The target is a response regulator from Dyadobacter.

Target sequence: MKLGIIDDEWICSFLAQKLIQKVVPDSEISHFKNGLEAIDFMKQNRLSPLSLPEFILLDINMPVANGWDFLDMLNDLEISNYHPVIYISSSSQDPEDIAMAKKYASVKGFLPKPLTPFKLAGVLDNIGE

Starting minibinder: SALRRLASELRWLRRRGTRASRRIMATIEAIAREPGPESPEATLEFAVQLGLDLIAELKRREQ

Folding the sequences together gives this model.
């Protein structure tokens, strides 16, 4: 299973990587520090969607290109046969962010920080089927 | 013991008082208290080792 972490904070990305490896030991994990870095990777691999993450943990509040910028750019790429499951990782449940997320079909929900094995396993069980 | 080491490191984190220190402590606590499919002993063992790993990474980044 290929997973992506898009988060600029090292504690959050370090934690997410450790938790993913515990829950999905055979996972391949890509980490991106902002939305632009993530989109550049997806552009480079657009002809090979099996090389792209199937599940993405996306932080919204990032410099350079935030999580909303990433979601817009991903939609604009229109990568054939690529339908990732995206969860927004957030420190708070701002109602405006919840409403905005509904505009993106690939966003399946929110995972409140701090991430835990139980929270992560709960969302990954729905995908690993 | 790994638990005794974590207790010592947690006191060090508390005295530092930085935002990073507080986030690491909150993370360890959340994971240690979480119910899950694994036994309470396995959950505690994972939380202790993760805590030591996070603190070691913090120290590496501050050097």
């Amino acid at each position: 299973m290929k997973l992506g972490i898009i988060d600029d904070e090292w504690i959050c990305s370090f934690l997410a990587q450790k938790l993913i490896q515990k829950v999905v030991p055979d996972s391949e994990i890509s980490h991106f520090k902002n939305g632009l870095e993530a989109i550049d990777f997806m552009k480079q691999n657009r002809l090979s969607p099996l090389s792209l993450p199937e599940f993405i943990l996306l932080d919204i509040n990032m410099p350079v290109a935030n999580g909303w910028d990433f979601l817009d750019m991903l939609n604009d790429l229109e990568i054939s046969n690529y339908h990732p499951v995206i969860y927004i990782s957030s420190s708070s449940q701002d109602p405006e962010d919840i409403a905005m997320a509904k505009k993106y079909a690939s966003v399946k929900g929110f995972l409140p920080k701090p991430l835990t094995p139980f929270k992560l396993a709960g969302v990954l069980d729905n995908i690993g089927e | 013991s790994a638990l005794r080491r974590l207790a010592s490191e947690l006191r060090w984190l508390r005295r530092r008082g930085t935002r990073a220190s507080r986030r690491i402590m909150a993370t360890i606590e959340a994971i240690a208290r979480e119910p899950g499919p694994e036994s309470p002993e396995a959950t505690l063992e994972f939380a202790v080792q993760l805590g030591l790993d996070l603190i070691a990474e913090l120290k590496r980044r501050e050097q």

All structures and binding effects described here were estimated by computation, and none has been tested experimentally.

## Variant 1: I31L and D53E

In the binder, Ile31 lay against target Thr116 and Pro117, while Asp53 touched target Phe14 and formed a salt bridge with Lys18. Replacing both left predicted binding about unchanged. Leu31 kept only Thr116, and Glu53 reproduced the aspartate's contacts. The starting design remained the parent sequence.

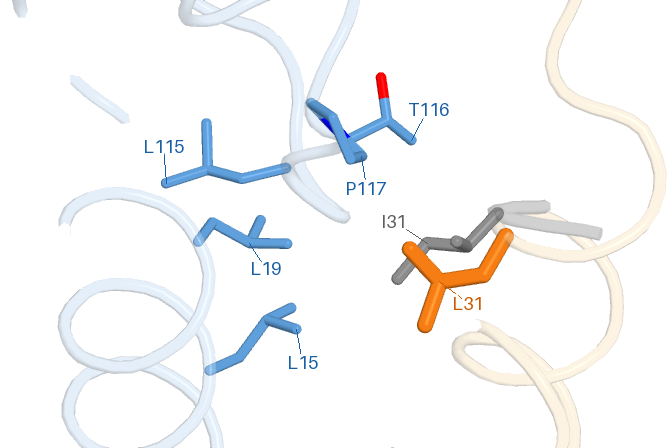
I31L near target Leu15, Thr116 and Pro117, with the old side chain gray, the new one orange and target residues blue. Throughout, dashed lines are the polar contacts of just the one model drawn; only those that persist from model to model count as bonds in the text.

## Variant 2: E57M

Glu57, on the binder's third helix, rested against target Trp10 and Phe14. The methionine variant underperformed in silico. Met57 touched both rings, but binder Asp53 lost its salt bridge to target Lys18. A greasier side chain seemingly could not make up for the missing carboxylate.

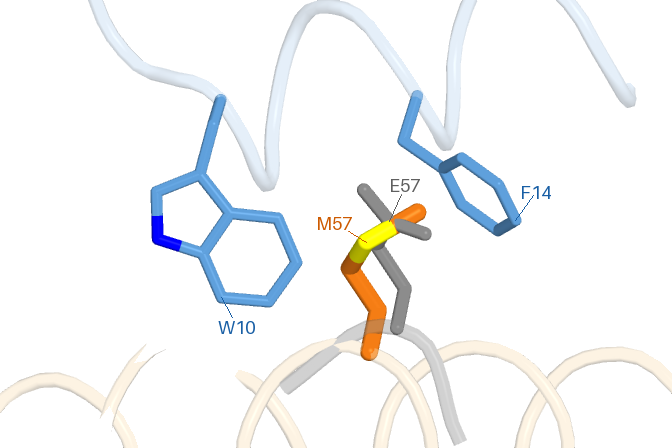
E57M beside target Trp10 and Phe14.

## Variant 3: L58H

Binder Leu58 also contacted target Trp10. With histidine there, the design ranked worse. His58 still met the tryptophan, although binder Glu34 no longer packed against target Phe118. The polar imidazole was probably a poorer partner for the indole than leucine.

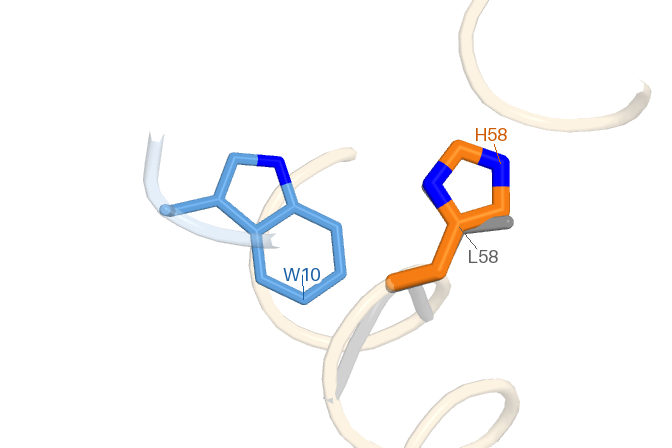
L58H next to target Trp10.

## Variant 4: E34D and D53E

Glu34, in a binder loop, packed against target Thr116 and Phe118, hydrogen bonding to the threonine and to the Phe118 backbone. Its replacement came with D53E, at the binder position facing target Phe14 and Lys18. The ranking hardly moved. Asp34 lost the backbone bond and Glu53 lost Phe14, perhaps offset by new contacts such as binder Pro37 with target Phe118.

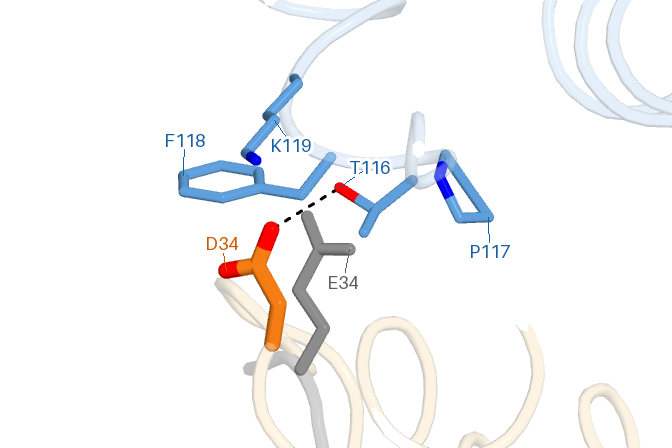
E34D beside target Thr116, Pro117 and Phe118.

## Variant 5: E38H

The binder's loop residue Glu38 formed a salt bridge with target Lys22. Predicted binding was reduced by histidine, which found no stable partner. Losing the charge pair was the likely cause.

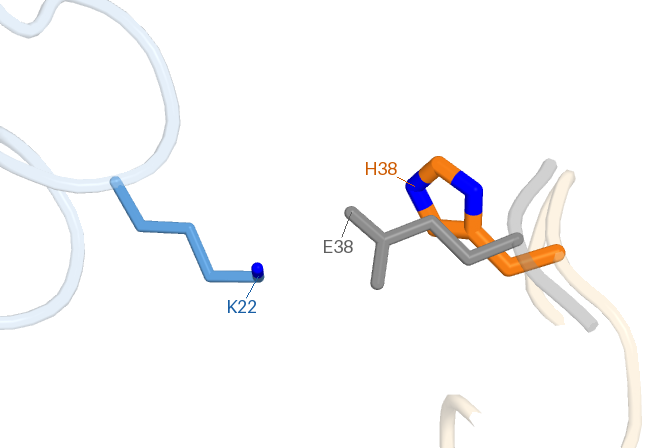
E38H and target Lys22.

## Variant 6: E57I

Isoleucine replaced binder Glu57, the neighbor of target Trp10 and Phe14. This variant ranked far lower. Both rings stayed in contact, but the bridge from binder Asp53 to target Lys18 disappeared again. Isoleucine lacks the charge and branches at the beta carbon, which suits a helix less well and may explain why it fared worse than methionine.

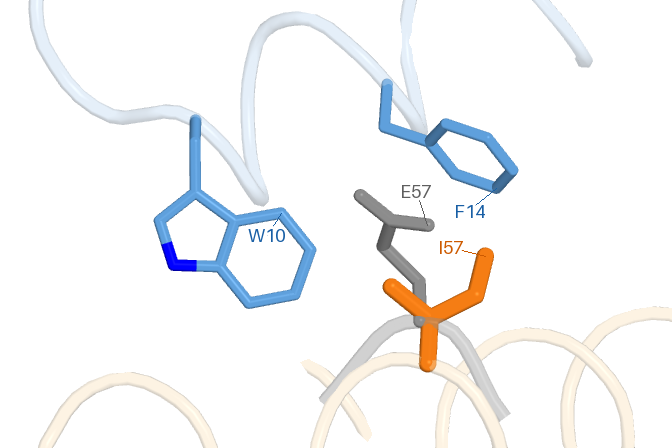
E57I beside target Trp10 and Phe14.

## Variant 7: E57V and R61N

Binder Glu57 touched target Trp10 and Phe14, and binder Arg61 lay along Trp10. The double replacement was far inferior by the score. Val57 and Asn61 retained those partners, while binder Asp53 lost both target Phe14 and Lys18. Valine fitted the pattern of nonpolar residues failing at 57, though Asn61 may have shared the blame.

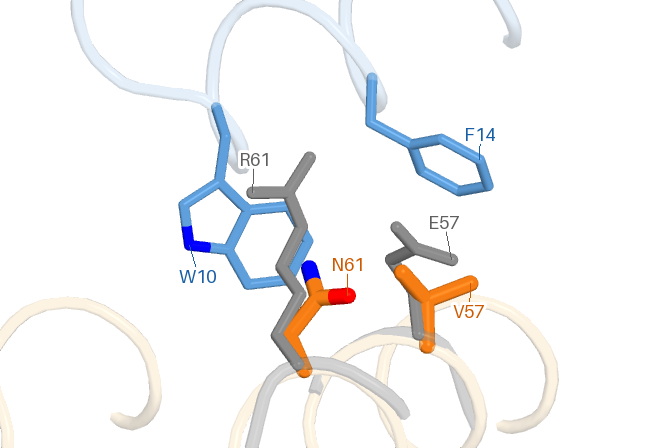
E57V and R61N with target Trp10 and Phe14.

## Variant 8: E34D and F46Y

Binder Glu34 bonded to target Thr116 and Phe118, while Phe46, on the third helix, sat against target Leu19, Lys22 and Pro117. The variant ranked about level with the parent sequence. Asp34 again lacked the backbone bond. Tyr46 kept the phenylalanine's partners, suggesting room for a hydroxyl.

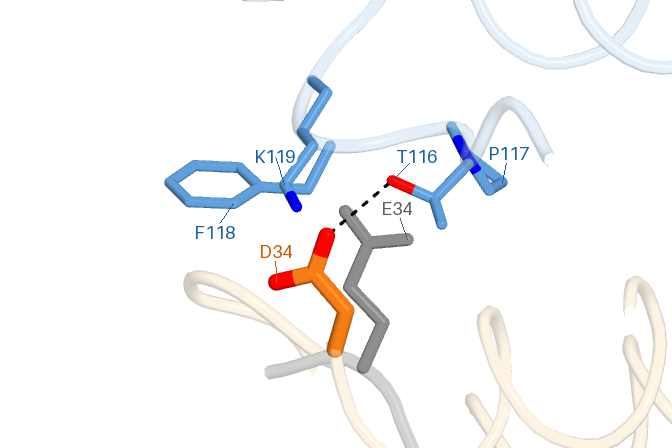
E34D near target Thr116, Pro117 and Phe118.

## Variant 9: F46K and L50Y

Binder Phe46 covered target Leu19, Lys22 and Pro117, and binder Leu50 met target Leu15 and Lys18. Together the replacements underperformed in silico. Lys46 made no lasting contact, and Tyr50 lay against Lys22 and Pro117 instead of the leucine's partners. Losing the ring at 46 and placing a positive charge near target Lys22 could both have hurt.

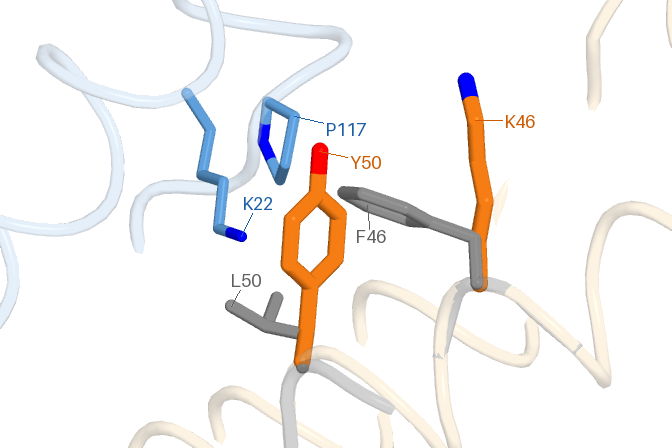
F46K and L50Y with target Lys22 and Pro117, the old binder superposed on the new pose.

## Variant 10: R23M and E34D

Arg23, on the binder's second helix, paired with target Glu9 but also sat near the like charge of target Lys113. Its replacement accompanied E34D, opposite target Thr116 and Phe118. Predicted binding was essentially unchanged. Met23 packed against target Ile11, and Asp34 lacked the backbone bond. Giving up an attraction and a repulsion together may have been an even trade.

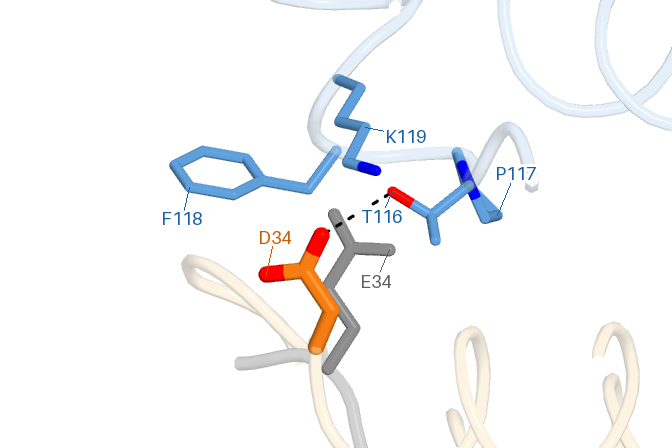
E34D with target Thr116, Pro117 and Phe118.

## Variant 11: T27W and L54I

Binder Thr27 touched target Leu15, and binder Leu54 touched target Phe14. The variant ranked much like the parent sequence. Trp27 spread across target Cys12, Leu15, Lys113, Pro114 and Leu115, while Ile54 added Trp10 and Leu15. Broader contact alone brought no predicted gain.

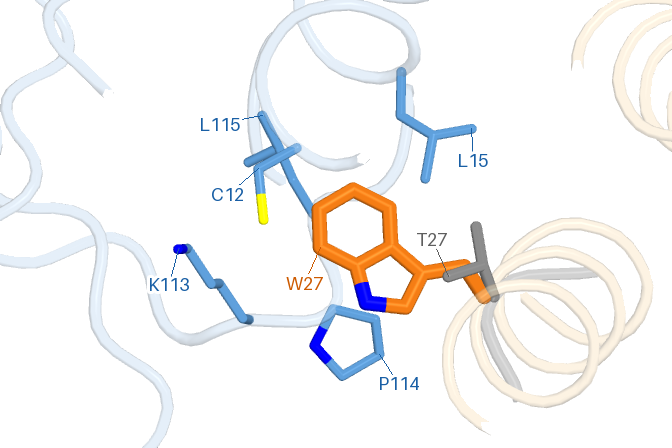
T27W among target Cys12, Leu15, Lys113, Pro114 and Leu115.

## Variant 12: E38Q and F46Y

Binder Glu38 paired with target Lys22, which binder Phe46 also touched, along with Leu19 and Pro117. This combination ranked worse. Tyr46 preserved the ring's contacts, but Gln38 had no steady partner. Since tyrosine was tolerated in variant 8 and His38 had also ranked worse, the lost salt bridge was the likelier cause.

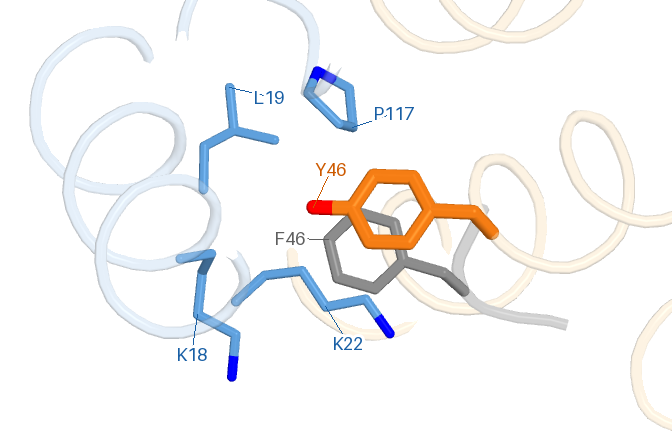
F46Y beside target Leu19, Lys22 and Pro117.

## Variant 13: R23Q and E34D

Binder Arg23 lay near target Glu9 and Lys113, and binder Glu34 bonded to target Thr116 and Phe118. The variant outperformed the parent sequence in silico and took its place. Gln23 packed against target Ile11. Asp34 this time kept the Phe118 backbone bond and added Pro117, while binder Pro35 reached Phe118. Variant 10 differed only in having methionine at 23, so a neutral polar residue apparently suited that site better, at least alongside Asp34.

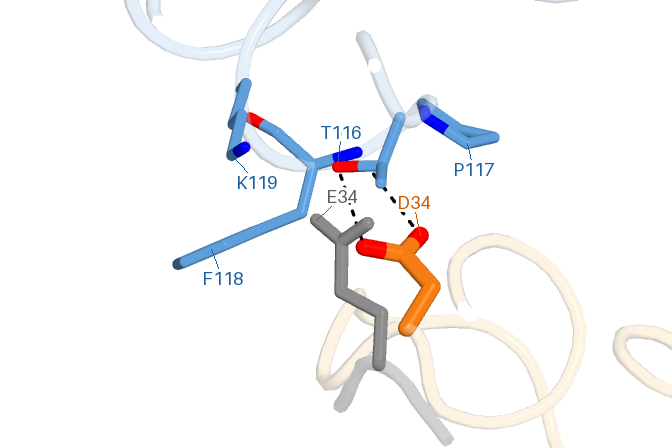
E34D against target Thr116, Pro117 and Phe118.

## Variant 14: I31L

Binder Ile31, touching target Thr116 and Pro117, was now replaced alone. Predicted binding improved, and Leu31 joined the parent sequence. It contacted only Thr116, and binder Asp53 lost its bridge to target Lys18, so the contacts did not explain the gain. Leucine's greater helix preference may have helped, with the benefit masked in variant 1 by D53E or the earlier background.

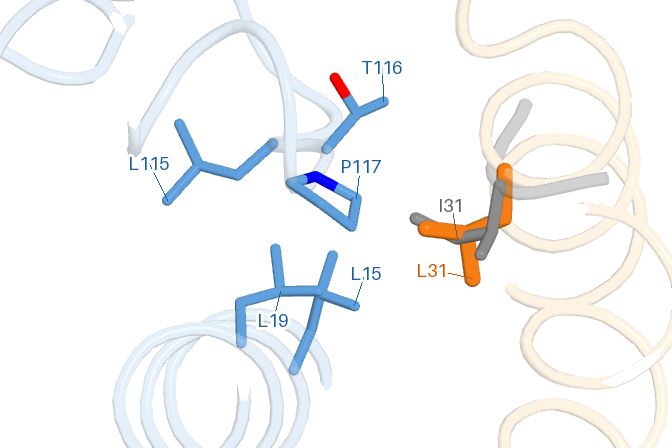
I31L near target Leu15, Thr116 and Pro117.

## Variant 15: A20W

Ala20, on the binder's second helix, only grazed target Ile11. The tryptophan variant ranked lower, even though Trp20 reached both target Trp10 and Ile11. The large ring may have fitted awkwardly at this edge of the interface.

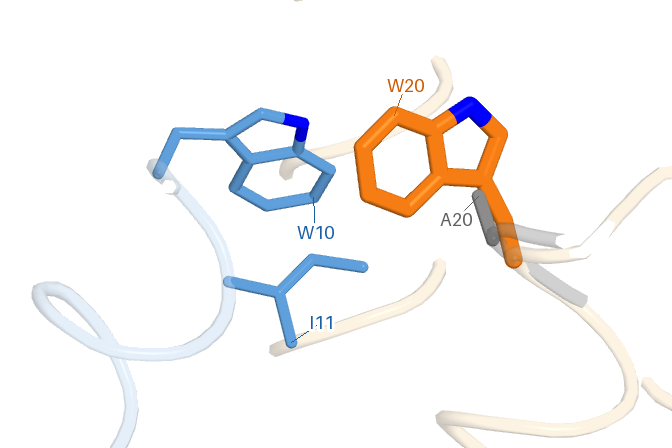
A20W beside target Trp10 and Ile11.

## Variant 16: L54F and R61V

Binder Leu54 rested on target Phe14, and binder Arg61 on target Trp10. Predicted binding was greatly reduced. Phe54 touched Trp10, Ile11 and Phe14, while Val61 fell out of contact. Binder Ile24 lost target Ile11 and binder Thr27 lost target Leu15, suggesting that the larger ring displaced the second helix, although neither replacement was tested alone.

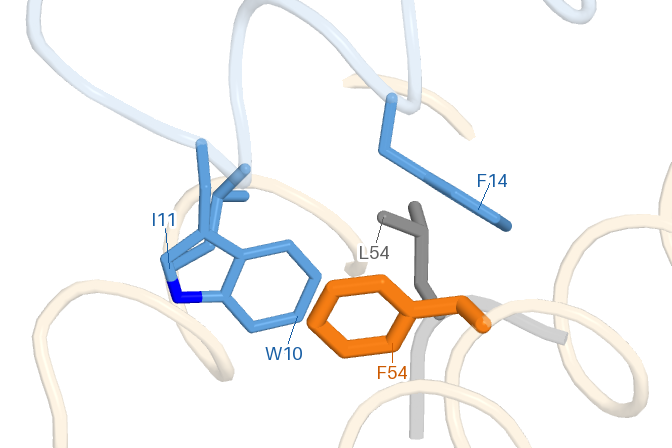
L54F among target Trp10, Ile11 and Phe14.

## Variant 17: A20Q and T27I

Binder Ala20 scarcely reached target Ile11, and binder Thr27 lay against target Leu15. The pair was superior by the score, and both replacements entered the parent sequence. Gln20 packed against Ile11, and Ile27 offered Leu15 a fully nonpolar surface. Either could have supplied the gain.

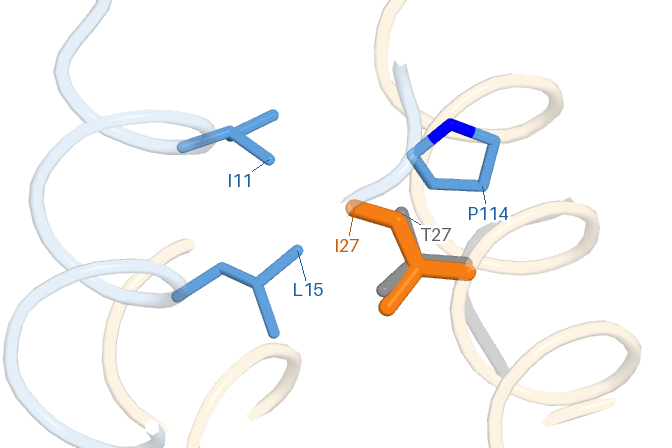
T27I near target Ile11, Leu15 and Pro114.

## Variant 18: G36P and L54E

Gly36, in the binder loop, brushed target Phe118, and binder Leu54 packed against target Phe14. The variant ranked far worse, and its position on the target could not be modeled reliably. A charge against the hydrophobic surface or a proline constraining the loop could each have been responsible.

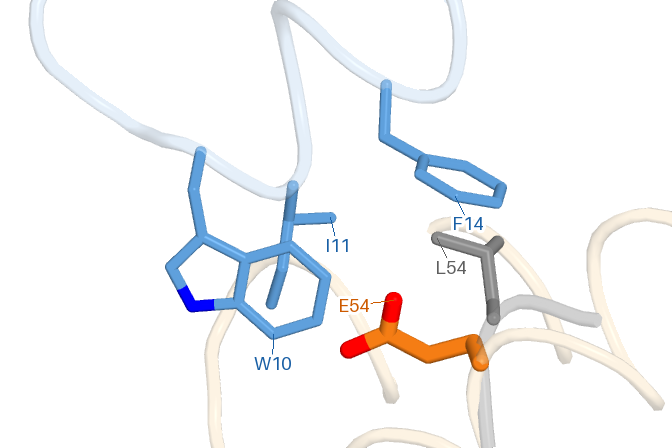
L54E near target Trp10, Ile11 and Phe14, with the variant superposed on the earlier design's pose.

## Variant 19: R19K and Q20K

Binder Arg19 formed a salt bridge with target Glu9, and binder Gln20 touched target Ile11. With lysine at both, predicted binding stayed about the same, and the parent sequence was retained. Lys19 had no consistent partner, whereas Lys20 still met Ile11. The Glu9 bridge therefore seemed dispensable.

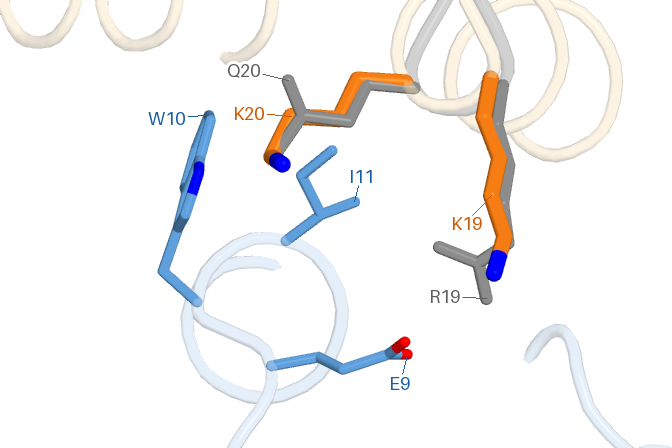
R19K and Q20K with target Glu9, Trp10 and Ile11.

## The resulting design

The best design was variant 17, carrying A20Q, R23Q, T27I, I31L and E34D. It ranked far higher than the start, and its interface was predicted with confidence.

Final sequence: SALRRLASELRWLRRRGTRQSRQIMAIIEALARDPGPESPEATLEFAVQLGLDLIAELKRREQ

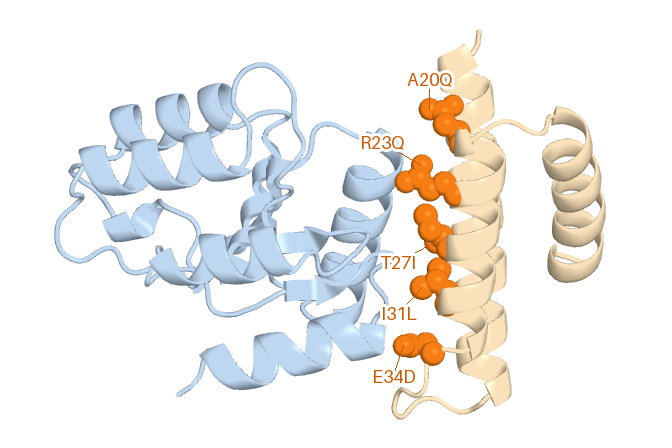
The final complex, with the target pale blue, the binder pale orange and side chains that differ from the start as orange spheres.

## What this target wants from a binder

The predictions favored moderately sized nonpolar side chains over the target's Trp10, Ile11, Phe14 and Leu15, supplied by binder Ile24, Ile27, Leu50, Leu54 and Leu58. Binder position 46 suited an aromatic ring against target Leu19, Lys22 and Pro117. Leucine at 31 and an acidic residue at 34 served the target's Thr116 to Phe118 segment, with the acid accepting hydrogen bonds.

Polar residues were favored at several other binder positions: glutamines at 20 and 23 beside target Ile11, and Glu57 and Arg61 beside Trp10, although Arg61 was never changed alone. Glu38 appeared worth keeping, even though its early salt bridge to target Lys22 was not among the final contacts.

The predictions argued against nonpolar residues at binder position 57, histidine at 58, tryptophan at 20 and loss of the charge at 38. Lysine at 46 and phenylalanine or glutamate at 54 were also suspect, though each was seen only in a double replacement. Touching more of the target did not by itself improve predicted binding.